# Fitting a nanobody to a polyhydroxyalkanoic acid system protein

A glutamine on a β-strand stood out in this site on the polyhydroxyalkanoic acid system protein from Planctomycetia, because both CDR1 and CDR2 of the starting nanobody reached it through backbone hydrogen bonds. All structures and binding outcomes described here were computed predictions, and none was measured experimentally.

Target sequence: MKEKPLNPLEVRLPHNLGVDGAHQKIDAAITRARAQYEPQVGPIHANWDTEDQLSVQFSAMGMQFKSAVEVLPTELVIQIELPAMASMFAGKIREGIEQQVGALIKA

Starting nanobody: QVQLQESGGGLVQAGGSLRLSCATSTHLSSIGAVAWFRQAPGKEREFVAVLAIVLNLADYANSVKNRFTISRDNAKNTVYLQMNSLKPEDTAVYYCAAAKGLDGLRSPESYANWGQGTQVTVSS

In silico complex, binder last:
């Protein structure tokens, strides 16, 4: 029986906010996401492991989603491990992240 | 242009342990994933382990699962491979490699930058 290979989705988004500015925008986005989605998906576990690295985990439809964001001086790097059943939606998920997070970090 | 340098290889008796290091020339978070491959004489390069750097999430070949652990230290720009319960069939040159993309992480073709390798020899 083979285990599922690691299959992360990555999105890199340029920004000009600096690390502190991007961090603040992401904190605001986390607050909005909890208010909007926690009634449907349960707890969203979002923790800054360092000033520049955020971990986000939640469960939906019986599947665990793991993601992380690294804040670099001029870009965000977002990686998401997609459950096998969600991987067919990777393109839609990428587009959603690019639109929502891209709008958030525009100067 | 990422440069990678392995270290920590050597000769060890079966059942022993080694920790390999892969130092990178750039911030680890600028690299999507870092993997270890190994190559024994006359064989093709074989996947060992990979770490998705930003996620800090690992995947392993079945032959090394539960014996090897891949990890990172962002402050030192270094990825580690802790190898426990070593067997003679683990004898190989071990390479670390940096991926640009995150598709096909078990395939050597998905990696653009490679270290020069470090020899691990496990004696019976």
């Amino acid at each position: 029986m083979k285990e599922k290979p690691l299959n992360p989705l990555e999105v890199r988004l340029p920004h000009n906010l600096g690390v502190d500015g991007a961090h603040q925008k992401i904190d605001a986005a986390i607050t909005r996401a909890r208010a909007q989605y926690e009634p449907q998906v349960g707890p969203i576990h979002a923790n800054w492991d360092t000033e520049d690295q955020l971990s986000v985990q939640f469960s939906a439809m019986g599947m665990q989603f793991k993601s992380a964001v690294e804040v670099l001086p001029t870009e965000l790097v977002i990686q998401i491990e997609l459950p096998a059943m969600a991987s067919m939606f990777a393109g839609k998920i990428r587009e959603g992240i690019e639109q929502q997070v891209g709008a958030l970090i525009k100067a | 242009q990422v440069q990678l340098q392995e270290s920590g290889g050597g000769l060890v008796q079966a059942g022993g342990s080694l920790r390999l290091s892969c130092a990178t020339s750039t911030h680890l978070s600028s690299i999507g994933a870092v993997a270890w491959f190994r190559q024994a004489p006359g064989k093709e390069r074989e996947f060992v382990a990979v770490l998705a750097i930003v996620l800090n999430l690992a995947d392993y070949a079945n032959s090394v699962k539960n014996r090897f652990t891949i990890s990172r230290d962002n402050a030192k720009n270094t990825v580690y491979l802790q190898m426990n319960s070593l067997k003679p069939e683990d004898t190989a040159v071990y390479y670390c490699a940096a991926a640009k993309g995150l598709d096909g992480l078990r395939s050597p073709e998905s990696y653009a930058n490679w270290g020069q390798g470090t020899q691990v020899t496990v004696s019976s």

That glutamine was the target's Gln79, and its hydrogen-bonding partners were the binder's Gly32, Val54 and Leu55. Elsewhere, CDR1 met the target's Arg12 and Glu70, CDR2 lay against Leu6 and Glu81, and CDR3 covered Pro8 and Glu10. Every mutation below was in the binder, and each candidate was built on the best design so far and compared with it.

## S29N

S29N, in CDR1, decreased predicted affinity and was dropped. Ser29 had hydrogen-bonded to the target's Glu70 and rested against it, and asparagine did the same. The contacts therefore did not explain the decrease.

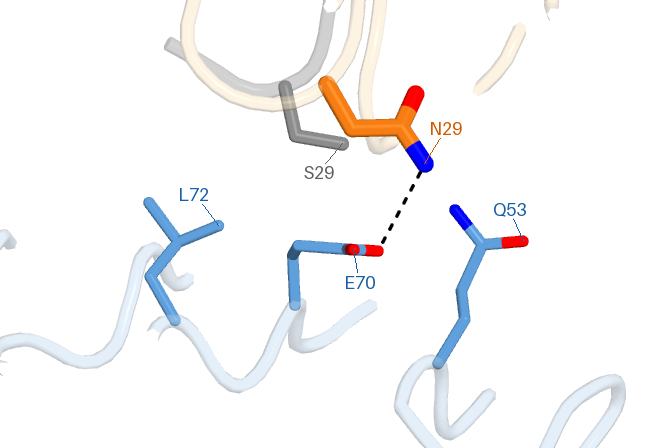
S29N beside target Gln53, Glu70 and Leu72, with the old side chain in gray, the new one in orange and target residues in blue. Dashes in these pictures mark polar contacts in a single prediction; the text follows the consensus of the predictions, so the two can differ.

## A52S and R106Y

Pairing A52S in CDR2 with R106Y in CDR3 decreased predicted affinity sharply, and neither was kept. Ala52 had only grazed the target's Leu6, Pro8 and Gln79, while Arg106 had made no consistent contact. The candidate could not be placed reliably on the target. A hydroxyl may be unwelcome beside leucine and proline, but either mutation could have been responsible.

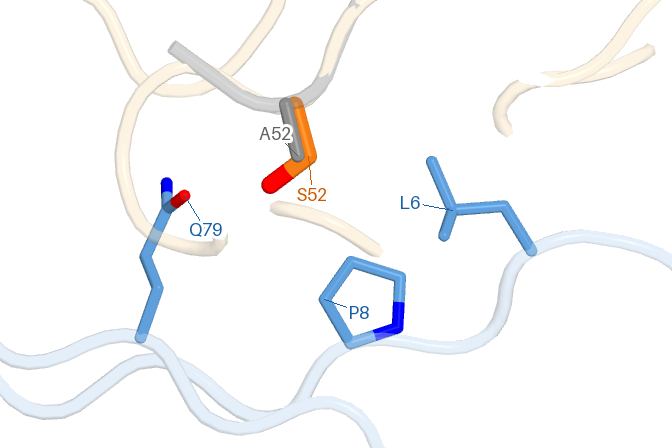
A52S overlaid on the earlier design's pose, with target Leu6, Pro8 and Gln79.

## V54I and L57I

With V54I and L57I, both in CDR2, there was a large decrease in predicted affinity, so the starting design stayed. Val54 had nestled among the target's Ala68, Val69, Glu70, Val77 and Gln79, and Leu57 had lain against Leu6 and Glu81. No dependable binding mode emerged for the candidate. An extra carbon may have crowded position 54, or branching nearer the backbone may have suited position 57 poorly.

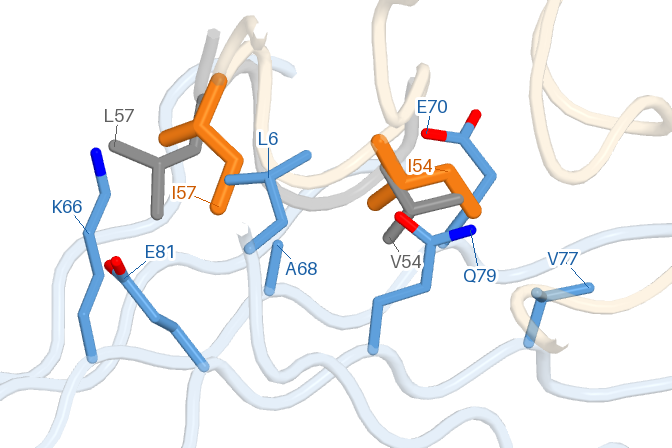
V54I and L57I among target Leu6, Ala68, Glu70, Val77, Gln79 and Glu81.

## S30D

Predicted affinity decreased steeply with S30D in CDR1, which was set aside. Ser30 had made a backbone hydrogen bond with the target's Arg12, whereas the aspartate candidate had no well-defined position on the target. An acid near arginine looks attractive, but the target's Glu70 and Glu75 also bordered this region and may have repelled it.

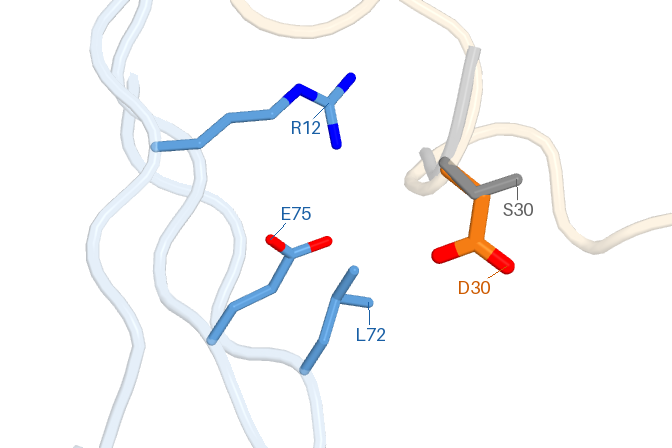
S30D overlaid on the earlier design's pose, with target Arg12, Leu72 and Glu75.

## A52L and L57M

The CDR2 mutations A52L and L57M increased predicted affinity, and both were carried forward. Where alanine had scarcely reached the target, Leu52 packed against Leu6 and Pro8. Met57 retained the contacts with the target's Leu6 and Glu81 and added Lys66. Elsewhere, the binder's His27 settled against the target's Leu72, while the binder's Leu105 left Pro8.

Covering the nonpolar leucine and proline surface more fully was a plausible source of the gain, as was the flexible reach of methionine. Since the mutations arrived together, neither could take the credit alone.

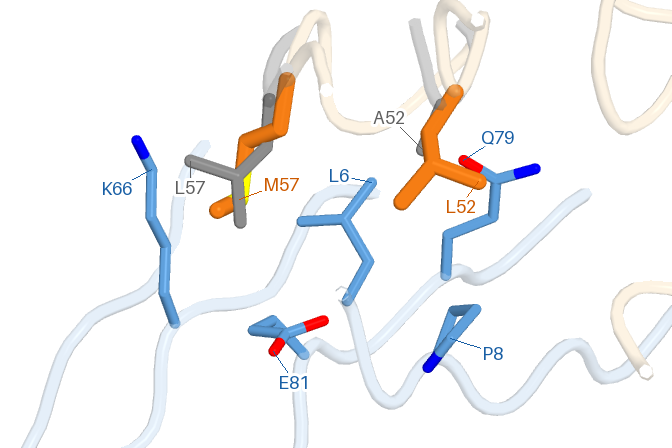
A52L and L57M with target Leu6, Pro8, Lys66, Gln79 and Glu81.

## S29Y

Introducing S29Y into CDR1 decreased predicted affinity, and serine was retained. Ser29 had hydrogen-bonded to the target's Glu70 and by now touched both Glu70 and Leu72. Tyrosine preserved the Glu70 interactions and added a hydrogen bond to Gln53 and a backbone one to Arg12. However, neither it nor the binder's His27 packed against Leu72. The bulky ring may have cost more in close fit than the new hydrogen bonds returned.

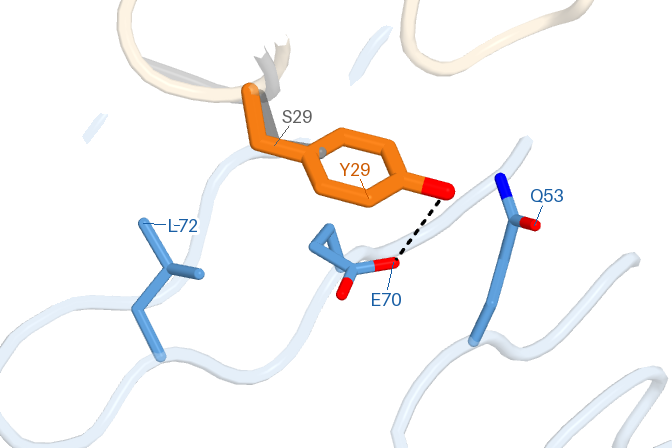
S29Y near target Gln53, Glu70 and Leu72.

## S30D in the Leu52 and Met57 background

S30D, now made alongside Leu52 and Met57, greatly decreased predicted affinity and was discarded. The backbone hydrogen bond between Ser30 and the target's Arg12 gave way to a glancing contact, and the binder's His27 lost the target's Leu72. A salt bridge gained between framework Lys65 and the target's Glu3 did not compensate. The same result in both backgrounds suggested a local problem with aspartate, possibly its charge.

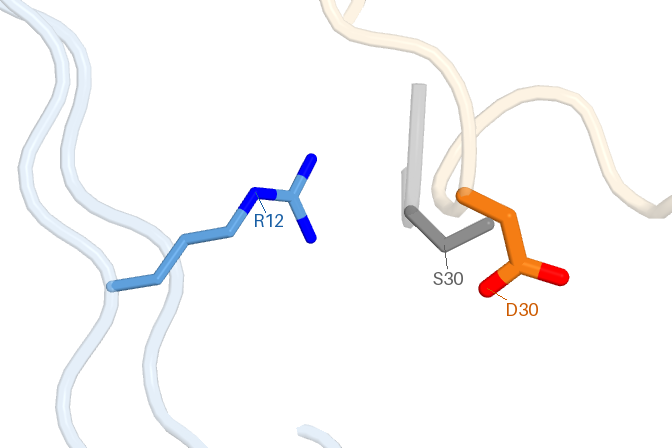
S30D next to target Arg12.

## S30Y

At the same position, S30Y increased predicted affinity and joined the best design so far. Tyr30 kept serine's backbone hydrogen bond with the target's Arg12 and also lay against Leu72. An aromatic ring offers leucine a broad nonpolar face, so the gain probably came from burying more surface while leaving the backbone interaction intact.

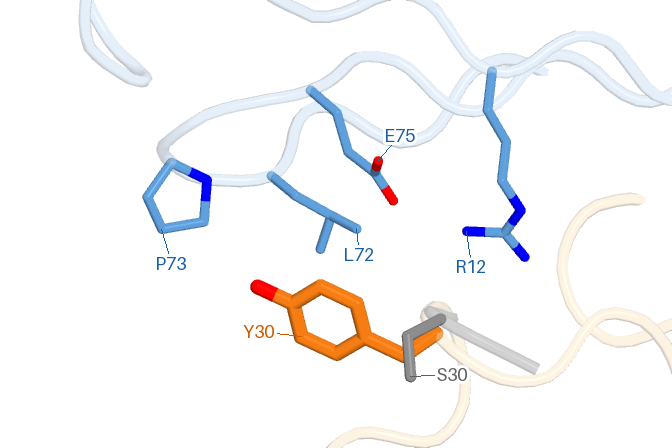
S30Y with target Arg12, Leu72, Pro73 and Glu75.

## S29A

Predicted affinity increased with S29A in CDR1, and this mutation was kept too. Alanine gave up serine's hydrogen bond to the target's Glu70 but maintained the backbone bond to Arg12 and the packing against Glu70 and Leu72. The binder's His27 also came into contact with Glu70.

Taken with the asparagine and tyrosine results, this suggested that small size mattered more at position 29 than side-chain hydrogen bonding. A hydroxyl must shed water to enter an interface, and its new bond does not always repay that cost.

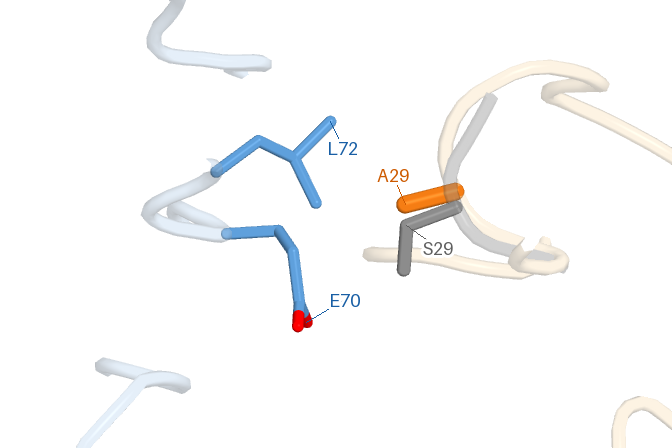
S29A beside target Glu70 and Leu72.

## Y30F and I53L

Combining Y30F in CDR1 with I53L in CDR2 produced a large decrease in predicted affinity, and the pair was dropped. In the best design so far, Tyr30 had touched the target's Glu75 as well as Leu72. Phenylalanine lost both and kept only the backbone bond to Arg12. Ile53 had brushed the target's Gln79, and leucine made similarly faint contact with Gln53 and Gln79.

The binder's His27 also left Glu70, and its Lys65 lost the salt bridge to Glu3. The tyrosine hydroxyl may have helped seat the ring, but a change in CDR2 shape could not be excluded.

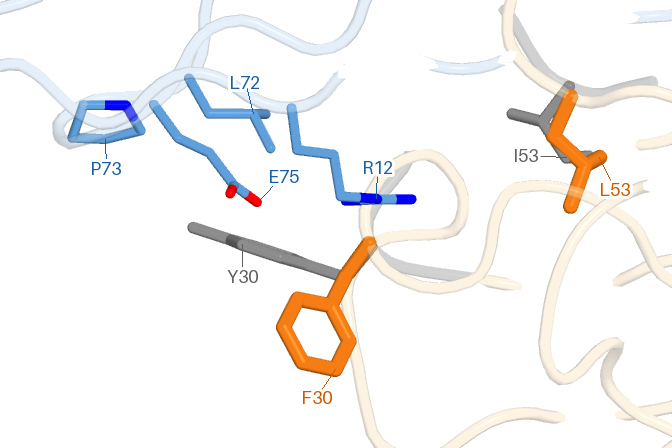
The Y30F and I53L candidate with target Arg12, Leu72, Pro73 and Glu75.

## Y30V and L55H

Y30V in CDR1 and L55H in CDR2 together decreased predicted affinity markedly and were not retained. They removed the ring that had covered the target's Leu72 and Glu75, along with the leucine that had fitted against Ser67, Gln79, Ile80 and Glu81. The modelled complex was too uncertain for new contacts to be read, and lost packing at either position could have contributed.

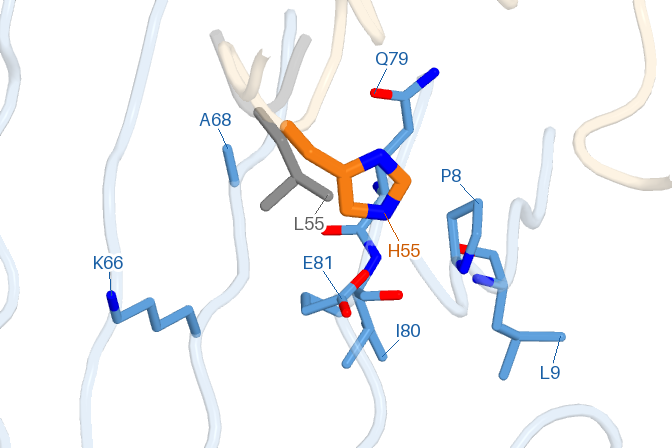
L55H overlaid on the earlier design's pose, with target residues including Lys66, Ala68, Gln79, Ile80 and Glu81.

## L55N

On its own, L55N decreased predicted affinity sharply, so leucine stayed. Leu55 had combined a backbone hydrogen bond to the target's Gln79 with packing along that strand and against Ser67. With asparagine, no trustworthy arrangement was found. Because the two side chains are broadly similar in size, the result pointed to a need for nonpolar character here.

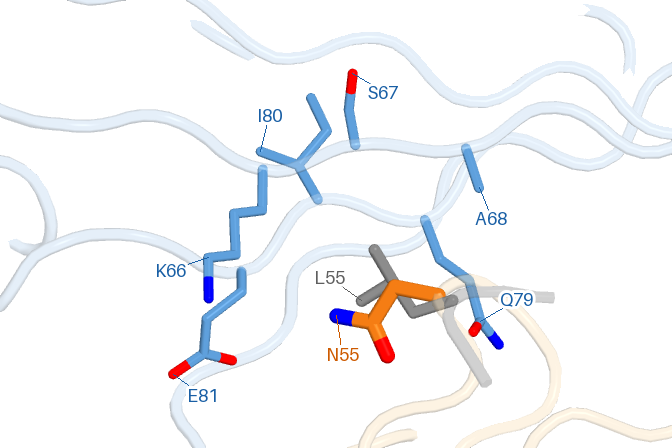
L55N overlaid on the earlier design's pose, with target Lys66, Ser67, Ala68, Gln79, Ile80 and Glu81.

## Y30V and G32L

The candidate carrying Y30V and G32L, both in CDR1, showed a steep decrease in predicted affinity and went no further. Val30 held the backbone bond to the target's Arg12 but lost tyrosine's contacts with Leu72 and Glu75. Leu32 preserved glycine's backbone bond to Gln79 and added packing against Glu10, while the binder's Leu102 exchanged the target's Gln79 for Leu9. Losing the ring, crowding the loop where glycine had been, or both may have outweighed the new contacts.

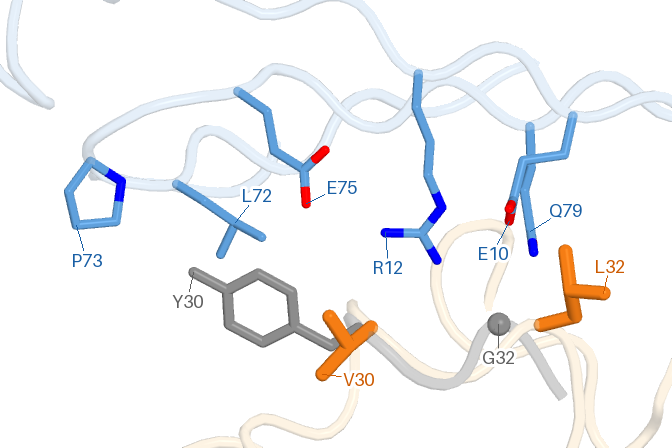
Y30V and G32L with target Glu10, Arg12, Leu72, Pro73, Glu75 and Gln79.

## L55S

L55S in CDR2 decreased predicted affinity and was not adopted. Serine kept the backbone hydrogen bond to the target's Gln79 and formed a further hydrogen bond with that residue, but leucine's packing against Ser67, Gln79, Ile80 and Glu81 disappeared. A polar bond was apparently a poor trade for that buried surface, although it may explain why serine cost less than asparagine.

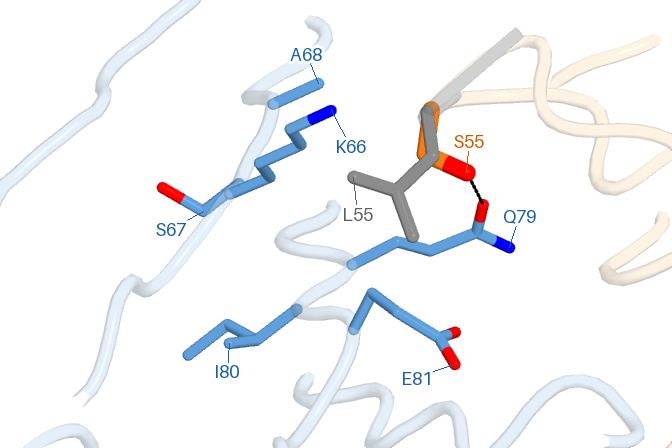
L55S among target Lys66, Ser67, Ala68, Gln79, Ile80 and Glu81.

## L55K and D59Y

When L55K and D59Y were made together in CDR2, predicted affinity decreased greatly, and both were discarded. Asp59 had rested on the target's Leu6, close to the like-charged Glu3, so removing its charge might have seemed helpful, as might placing a lysine near the target's Glu81. Yet the candidate had no reliable placement. Losing the packing of Leu55 was a likely contributor, though the effect of D59Y remained unknown.

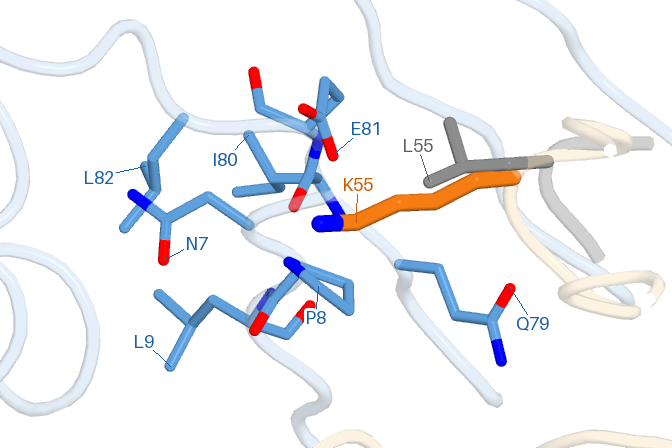
L55K overlaid on the earlier design's pose, with target residues including Pro8, Leu9, Gln79, Ile80 and Glu81.

## L52V and L102P

L52V in CDR2 with L102P in CDR3 brought a decrease in predicted affinity, leaving both leucines in place. Val52 still touched the target's Pro8 but no longer reached Leu6. Pro102 retained the target's Pro8 and Glu10 but lost Gln79. Shorter reach at either position could have accounted for the result, and proline may also have constrained CDR3.

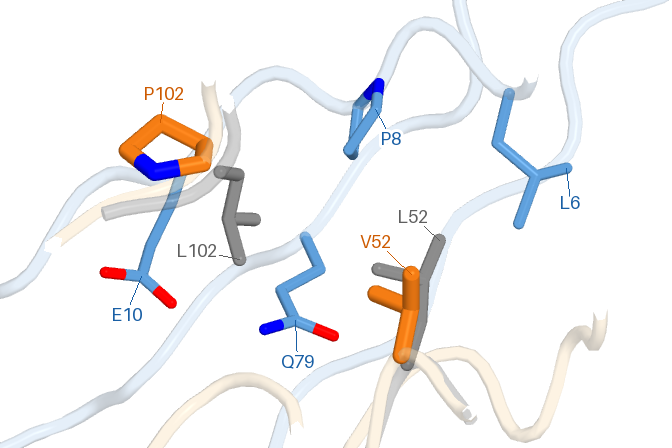
L52V and L102P with target Leu6, Pro8, Glu10 and Gln79.

## L55F

Predicted affinity decreased sharply with L55F in CDR2, which was not kept. Phenylalanine maintained the backbone bond to the target's Gln79 and the contacts with Ser67 and Glu81, but its packing moved from Gln79 and Ile80 to Lys66 and Ala68. The binder's His27 also lost the target's Glu70. Nonpolar character alone thus seemed insufficient, probably because a flat ring could not sit where the branched leucine had.

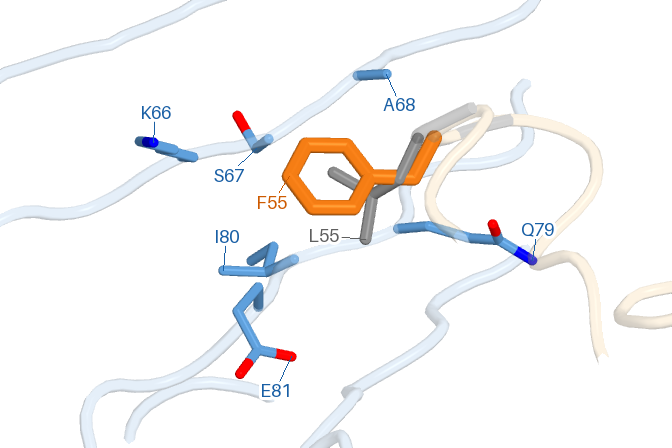
L55F near target Lys66, Ser67, Ala68, Gln79, Ile80 and Glu81.

## The design with S29A, S30Y, A52L and L57M

The best design overall carried S29A, S30Y, A52L and L57M. Its predicted affinity showed a large increase over the starting nanobody, and its interface was modelled with confidence.

Final nanobody: QVQLQESGGGLVQAGGSLRLSCATSTHLAYIGAVAWFRQAPGKEREFVAVLLIVLNMADYANSVKNRFTISRDNAKNTVYLQMNSLKPEDTAVYYCAAAKGLDGLRSPESYANWGQGTQVTVSS

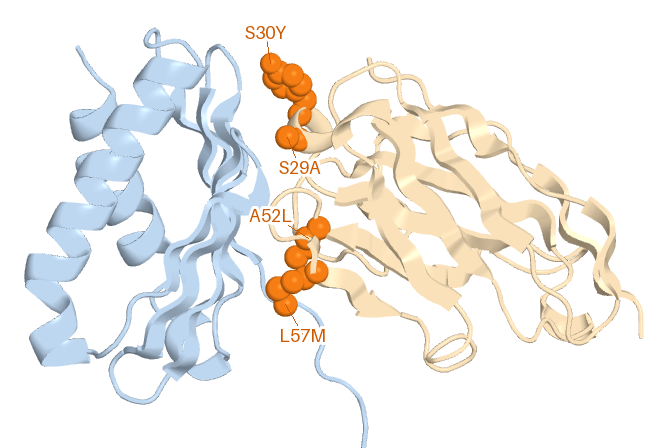
The whole final complex, with the target in pale blue, the binder in pale orange and the side chains changed by S29A, S30Y, A52L and L57M as orange spheres.

## What this target wants from a binder

The predictions favored backbone hydrogen bonds surrounded by closely fitting, mostly nonpolar side chains. At the centre, the binder's Gly32, Val54 and Leu55 bonded to the target's Gln79, with the valine and leucine covering the adjacent strand surface. Position 55 gave the clearest preference, as leucine outperformed both polar and aromatic replacements.

In CDR1, the predictions favored a small alanine at position 29 against the target's Glu70 and Leu72, and tyrosine at position 30 against Leu72 and Glu75, both with backbone bonds to Arg12. Around the target's Leu6, Pro8 and Glu81, they favored nonpolar side chains with enough reach: the binder's Leu52 and Met57, supported as a pair, alongside its original Leu102.

The predictions argued against aspartate at position 30, larger side chains at position 29, and giving up packing for extra hydrogen bonds. Mutations at binder positions 32, 53, 54, 59, 102 and 106 appeared only in pairs that decreased predicted affinity, so they called for caution, but their individual effects remained unresolved.